# Designing a minibinder for a polyketide cyclase/dehydrase

The target is a polyketide cyclase/dehydrase from Actinomycetes.

Target sequence: MTTLTKHTHSIHIDAPVQKVFGWIEVPANYVSVMQALESSALDLAEVTTTPEGTVADYKIKFRELGMHLTATMTREDYVRNERITDHSSLGVFHMMFVEPDDTGTKLTFVWDASKLMKMIDATFYHTDKHIDQALEKIKKEVEALS

Starting binder sequence: FIYFILKSLKDPEEKEKFYKILVKEAKKNARKNFDELFKSEKDFEDFMKEFKELVREELDKNS

Every structure and binding outcome here is computed rather than measured.

## The binder's helices and the target surface

Trial 1. The starting design is the first parent, meaning the best design so far. Its F51 rests against target L116, M119 and I120. What does F to Q at position 51 do?

Result: Predicted affinity is much lower, with no reliable bound structure. Polar glutamine probably suits this hydrophobic patch poorly. The parent stays.

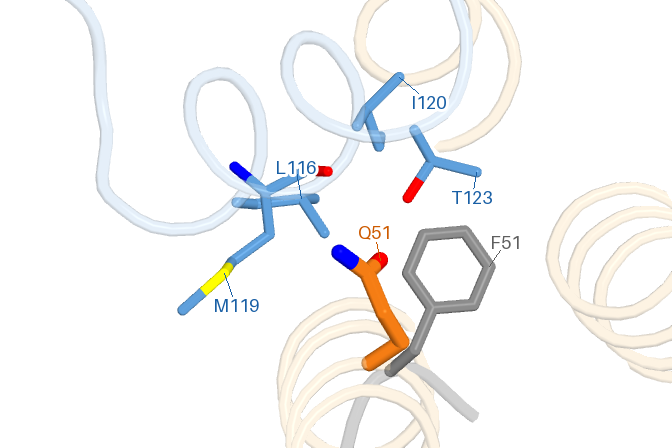
F to Q at binder position 51, with the old side chain gray, the new one orange, and target L116, M119, I120 and T123 blue. Each close-up shows one of several predicted models, with close polar atoms joined by dashes; the description keeps to bonds found in a majority of the models.

Trial 2. What follows from F to L at position 1, N to K at position 29 and E to L at position 50? Binder F1 touches target S40, L42, F62 and E64, with a backbone hydrogen bond to Y125. Binder N29 hydrogen-bonds to target T123's backbone, while binder E50 touches target M119 and forms a salt bridge with K115.

Result: The set is predicted to be tolerated, but is not kept. L1 meets target E64, L65 and M67, K29 meets target F124, and L50 lies against target K115 and M119. The lost polar bonds seem dispensable in this combination.

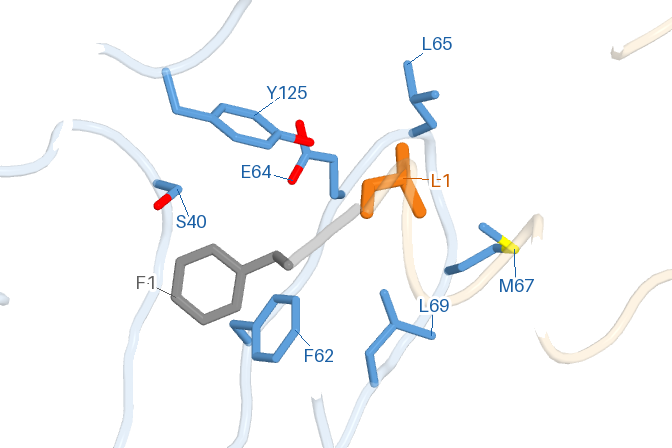
F to L at binder position 1, with target S40, F62, E64, L65, M67 and Y125.

Trial 3. Binder L9 touches target M67, and binder F47 touches target M119 and T123. How do L to K at position 9 and F to I at position 47 fare?

Result: The pair is predicted to be severely damaging and is dropped. The binder cannot be placed reliably. Either replacement could remove useful hydrophobic contact.

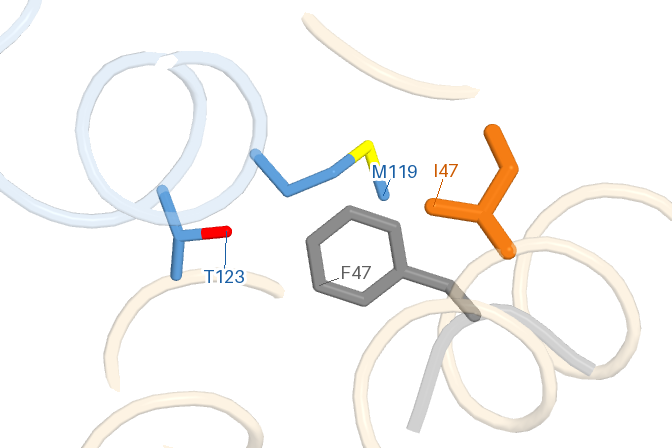
F to I at binder position 47, beside target M119 and T123.

Trial 4. What about A to V at position 26 and E to G at position 58, whose original residues touch target F124 and L116, respectively?

Result: Predicted affinity is lower, so the parent stays. No dependable structure emerges. Valine might crowd its neighbours, or flexible glycine might loosen the third helix.

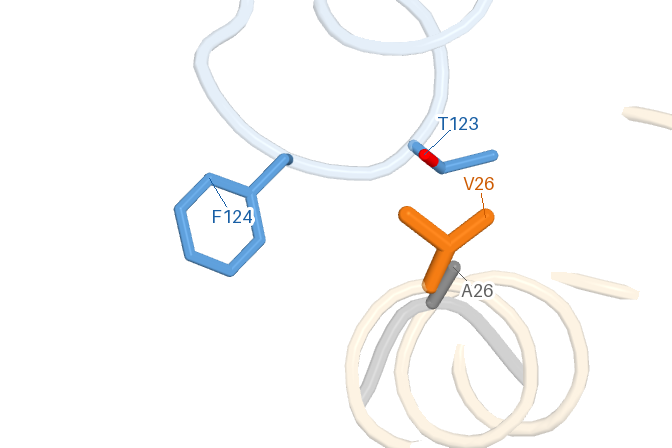
A to V at binder position 26, beside target T123 and F124.

Trial 5. Binder I2 touches target I120, F124 and Y125, and binder E50 pairs with target K115. What happens with I to Y at position 2 and E to W at position 50?

Result: Predicted affinity is far lower, and neither is kept. The bound arrangement is uncertain, though either larger ring could be hard to accommodate.

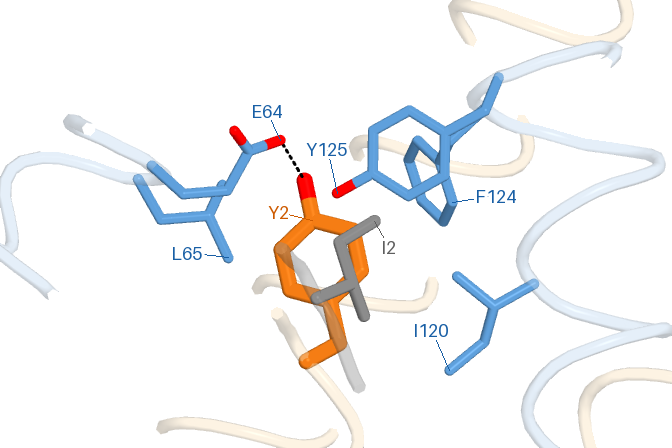
I to Y at binder position 2, with target E64, L65, I120, F124 and Y125.

Trial 6. Binder I21 has no consistent target contact, while A26 touches target F124. What does I to D at position 21 do alongside A to V at position 26?

Result: Predicted affinity is about unchanged, and the parent stays. V26 still touches target F124, though binder E50 loses target M119. Valine apparently fits, making glycine the likelier problem in trial 4.

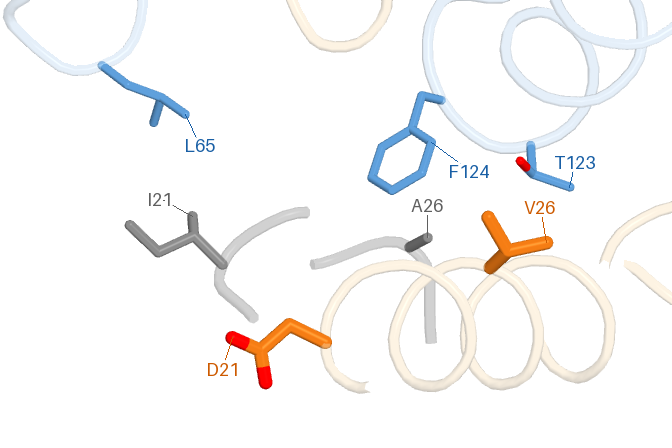
A to V at binder position 26 and I to D at position 21, with target L65, T123 and F124.

Trial 7. Binder I5 contacts target E64, M67 and L69, and binder F47 contacts target M119 and T123. How do I to T at position 5 and F to Y at position 47 fare?

Result: The pair is predicted to be damaging and is discarded. T5 loses target E64, and Y47 adds a hydrogen bond to target M119's backbone. Binder Y3 and F4 gain target V92 but lose L90 and L69, respectively. Added polarity at either position may be costly.

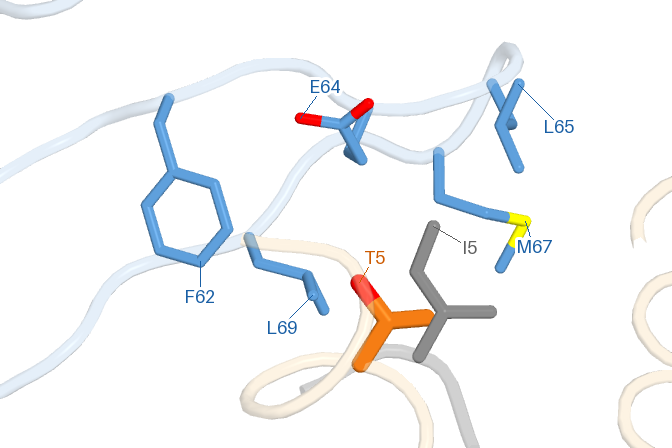
I to T at binder position 5, with target F62, E64, L65, M67 and L69.

Trial 8. What comes of L to W at position 6, N to M at position 33 and F to L at position 51? Binder L6 grazes target L116 and I120, binder N33 grazes target H126, and binder F51 covers target L116, M119 and I120.

Result: The parent stays, as predicted affinity is much lower. No trustworthy complex emerges. Losing the F51 ring may matter again, or tryptophan may be too bulky.

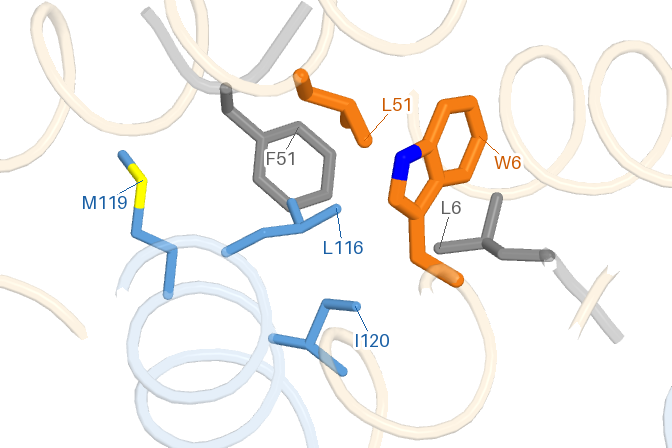
F to L at binder position 51 and L to W at position 6, overlaid on the parent's pose with target L116, M119 and I120.

## The binder's N-terminus and second helix

Trial 9. What follows from F to G at position 1, F to M at position 4 and I to K at position 21? Binder F1 touches target S40, L42, F62 and E64, and binder F4 touches target F62, L69, T70 and L90. Binder I21 has no regular target partner.

Result: The set is predicted to be advantageous and becomes the parent. G1 makes a backbone hydrogen bond to target E64, whereas F1's went to Y125. M4 touches target L69 and L90, and K21 stays off the interface. Less bulk may help the first helix settle, but no replacement can be credited alone.

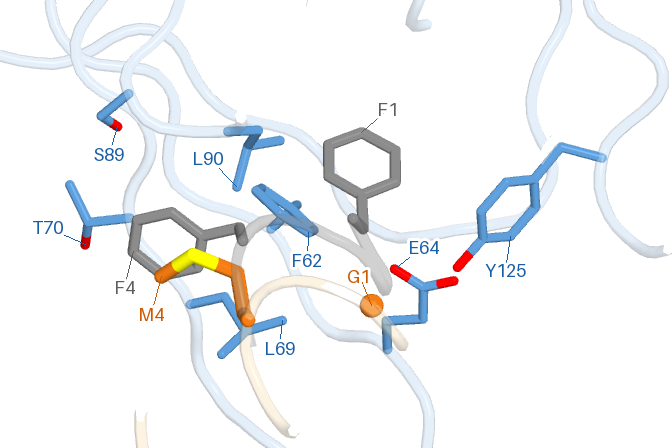
F to G at binder position 1 and F to M at position 4, with target F62, E64, L69, L90 and Y125.

Trial 10. Binder E36 makes no lasting target contact. What does E to I at position 36 do?

Result: It is predicted to be tolerated, but is not adopted. I36 also lacks a steady partner, so its hydrophobic surface probably goes unused.

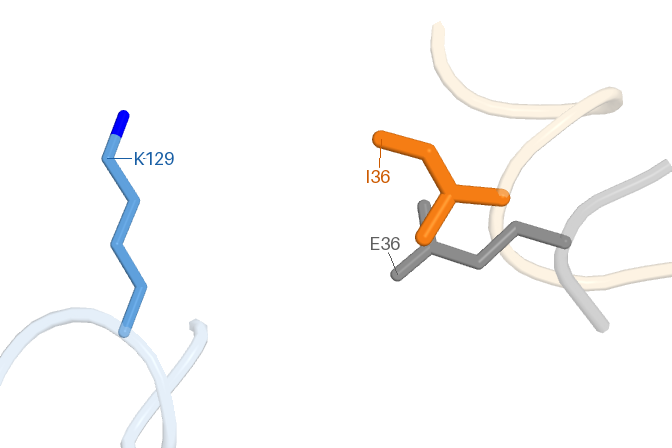
E to I at binder position 36, with target K129.

Trial 11. What about I to L at position 5, E to N at position 25 and E to I at position 58? Binder I5 now touches target L65 and M67, while E25 and E58 touch target F124 and L116, respectively.

Result: Predicted affinity holds about level, and the parent stays. L5 keeps only target M67, N25 and I58 retain their partners, and binder V55 gains target L116. These positions appear to allow some variety.

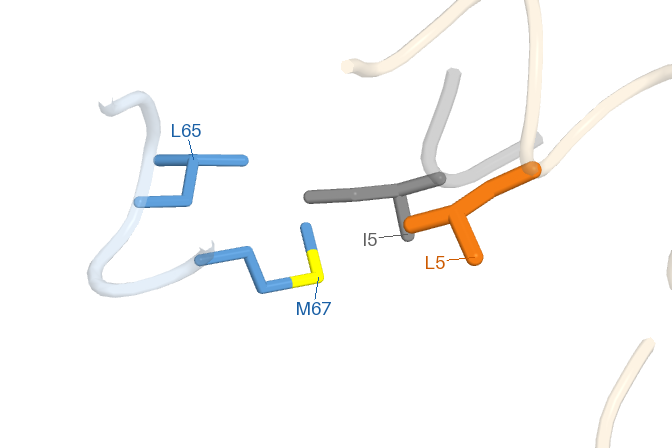
I to L at binder position 5, beside target L65 and M67.

Trial 12. Binder G1 bonds to target E64, F47 touches target M119 and T123, and L54 touches target K115 and L116. How do G to I at position 1, F to W at position 47 and L to Y at position 54 fare?

Result: They are predicted to be damaging and are dropped. I1 touches target F62, E64 and L69 but loses the hydrogen bond. W47 keeps its partners, and Y54 adds target M119. The extra bulk may add contact while worsening the fit.

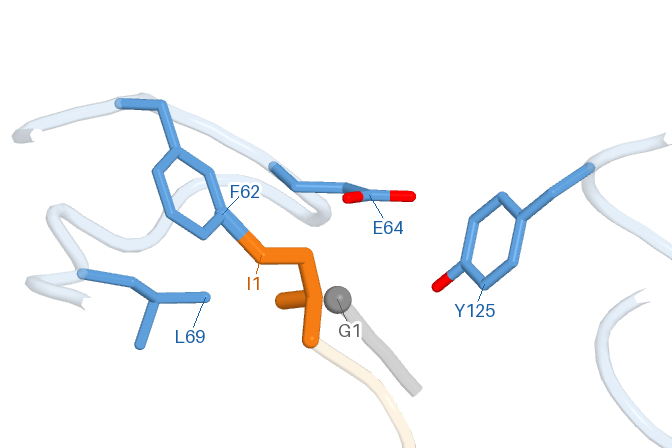
G to I at binder position 1, with target F62, E64, L69 and Y125.

Trial 13. Binder E25 lies against target F124. What is the effect of E to M at position 25?

Result: Predicted affinity is much higher, and this becomes the parent. M25 touches the same residue, so the likely gain is chemical: a flexible, nonpolar side chain suits an aromatic ring better than charged glutamate. Polar asparagine brought no evident gain in trial 11, suggesting that removing the charge is not enough.

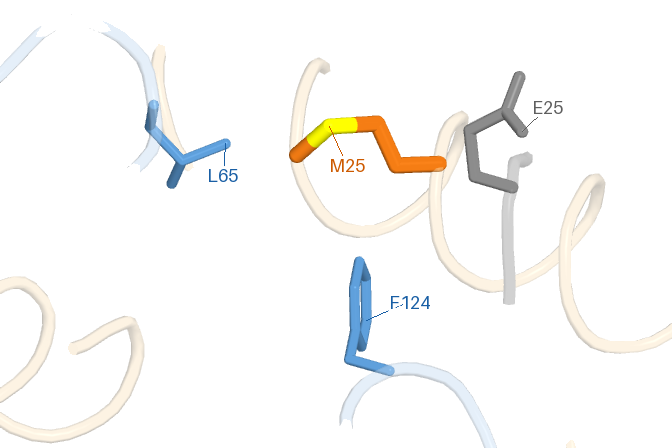
E to M at binder position 25, beside target L65 and F124.

## The target's helical stretch from K115 to Y125

Trial 14. Binder F47 sits against target M119 and T123. What does F to Y at position 47 do alone?

Result: The replacement is predicted to be damaging, so F47 stays. Y47 keeps those contacts and again hydrogen-bonds to target M119's backbone. That bond may not repay the cost of stripping water from the hydroxyl.

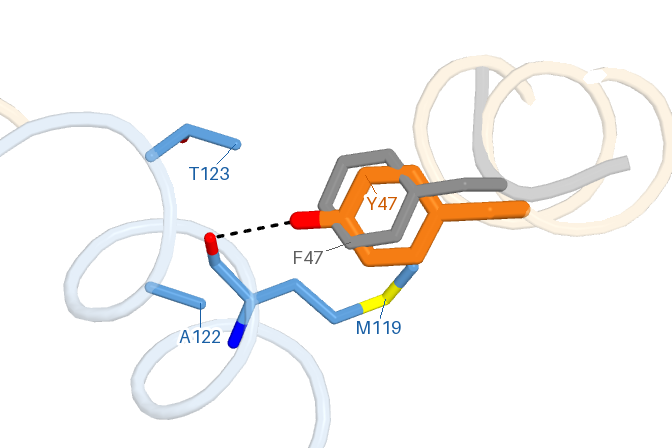
F to Y at binder position 47, with target M119, A122 and T123.

Trial 15. Binder E50 touches target M119 and forms a salt bridge with K115. What happens with E to Y at position 50?

Result: Predicted affinity is similar, and the parent stays. Y50 touches both residues without the salt bridge, which seems optional. Tolerance of a ring here points toward position 2 as the problem in trial 5.

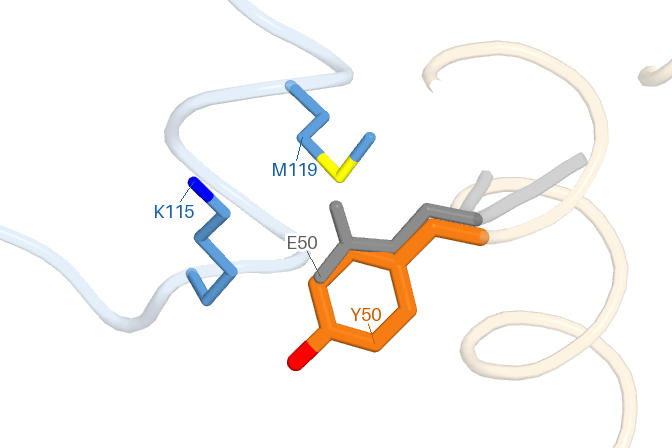
E to Y at binder position 50, beside target K115 and M119.

Trial 16. Binder I2 nestles against target I120, F124 and Y125, and binder N29 hydrogen-bonds to target T123. What about I to Q at position 2 with N to L at position 29?

Result: The pair is predicted to be strongly damaging and is discarded. Q2 keeps the backbone bond to target Y125 and adds a hydrogen bond to E64, but rests only against F124. L29 touches target T123 and F124 without a hydrogen bond. Since trial 2 tolerated losing that bond, reduced hydrophobic contact at position 2 is the likelier cause.

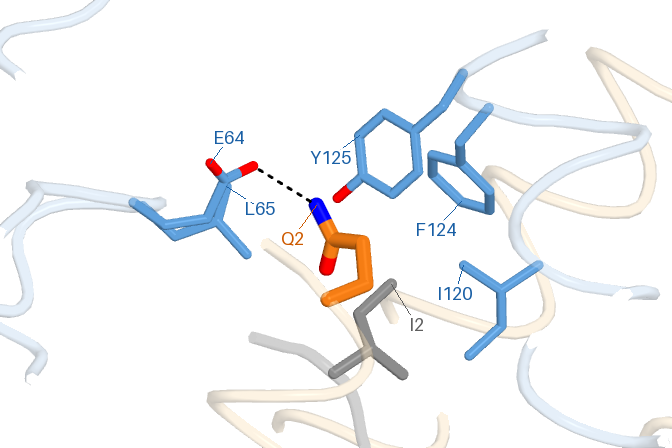
I to Q at binder position 2, with target E64, L65, I120, F124 and Y125.

Trial 17. How do F to L at position 47 and L to V at position 54 fare? Binder F47 contacts target M119 and T123, and binder L54 contacts target K115 and L116.

Result: Predicted affinity is far lower, leaving the parent in place. L47 loses target T123, while V54 adds target M119. Binder G1 and I2 also lose their backbone bonds to the target, suggesting that the smaller side chains shift the whole binder.

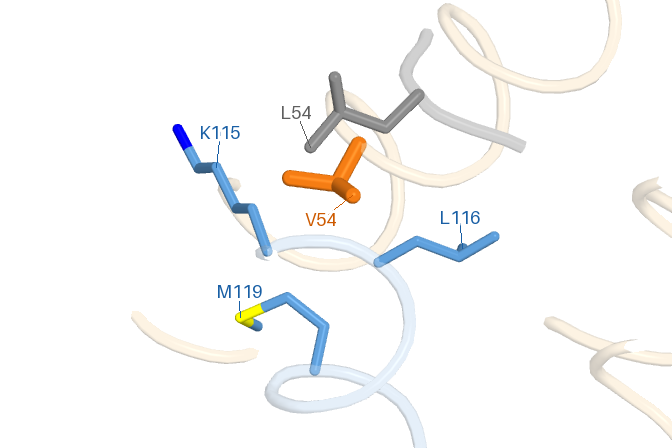
L to V at binder position 54, with target K115, L116 and M119.

Trial 18. Binder L6 skims target L116 and I120, A30 skims target T123, and L54 touches target K115 and L116. What follows from L to Y at position 6, A to S at position 30 and L to M at position 54?

Result: The set is predicted to be severely damaging and is dropped. S30 and M54 keep their contacts, but Y6 has no stable target partner. Binder G1 loses its bond to target E64, and binder Y3 loses target G91. As in trial 8, a large ring at position 6 may disturb how the binder's helices fit together.

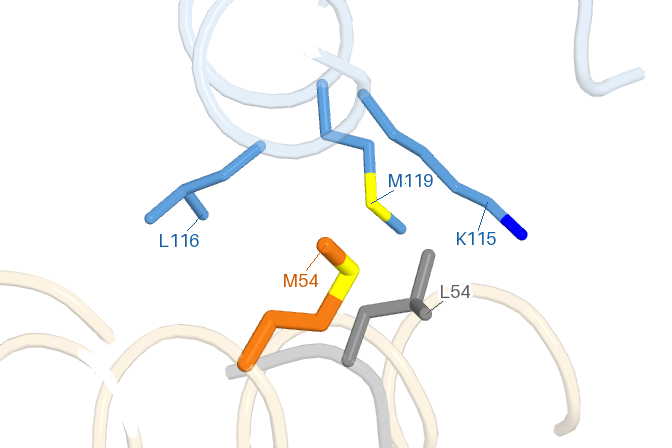
L to M at binder position 54, with target K115, L116 and M119.

Trial 19. Binder L6 lightly touches target L116 and I120, while binder K17 has no consistent target contact. What do L to I at position 6 and K to E at position 17 do?

Result: Predicted affinity is higher, and both are carried forward. Their contacts are essentially unchanged and do not explain the gain.

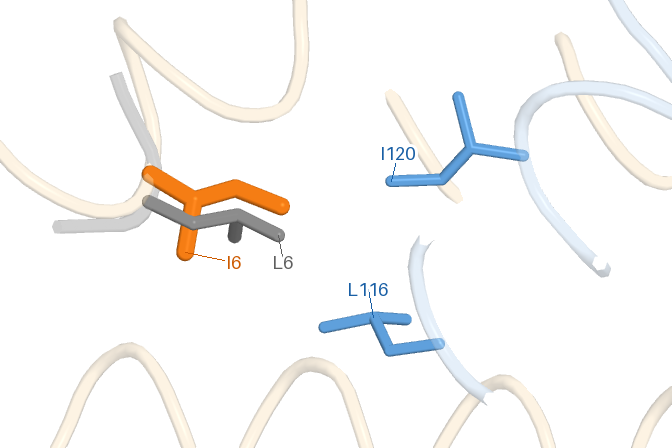
L to I at binder position 6, beside target L116 and I120.

## The whole interface

The best design comes from trial 19 and carries the replacements that give G1, M4, I6, E17, K21 and M25. Its interface is confidently modelled, and its predicted affinity is much higher than the starting design's.

Final sequence: GIYMIIKSLKDPEEKEEFYKKLVKMAKKNARKNFDELFKSEKDFEDFMKEFKELVREELDKNS

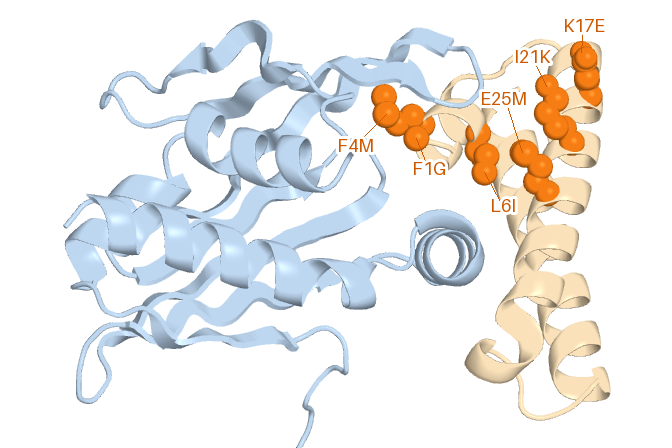
The final complex, with the target pale blue, the binder pale orange and side chains that differ from the start as orange spheres.

The predictions favor hydrophobic cover for the target's stretch from K115 to Y125. Binder I2, L22, M25 and A26 gather around target F124, with methionine at position 25 the clearest single gain. Phenylalanines at binder positions 47 and 51 and leucine at 54 cover target K115, L116, M119, I120 and T123.

At the binder's N-terminus, G1 and I2 make backbone bonds to target E64 and Y125, while Y3, M4 and I5 reach the surface around target M67, L69 and L90. The smaller G1 and M4 are favored as part of a combined change. Binder positions 36 and 50 appear more permissive.

The predictions argue against glutamine at position 51 and tyrosine at 47. Combined replacements also caution against polar or aromatic residues at 2, large rings at 6, smaller side chains at 47 and glycine at 58. On this surface, they favor a close nonpolar fit over an extra side-chain hydrogen bond.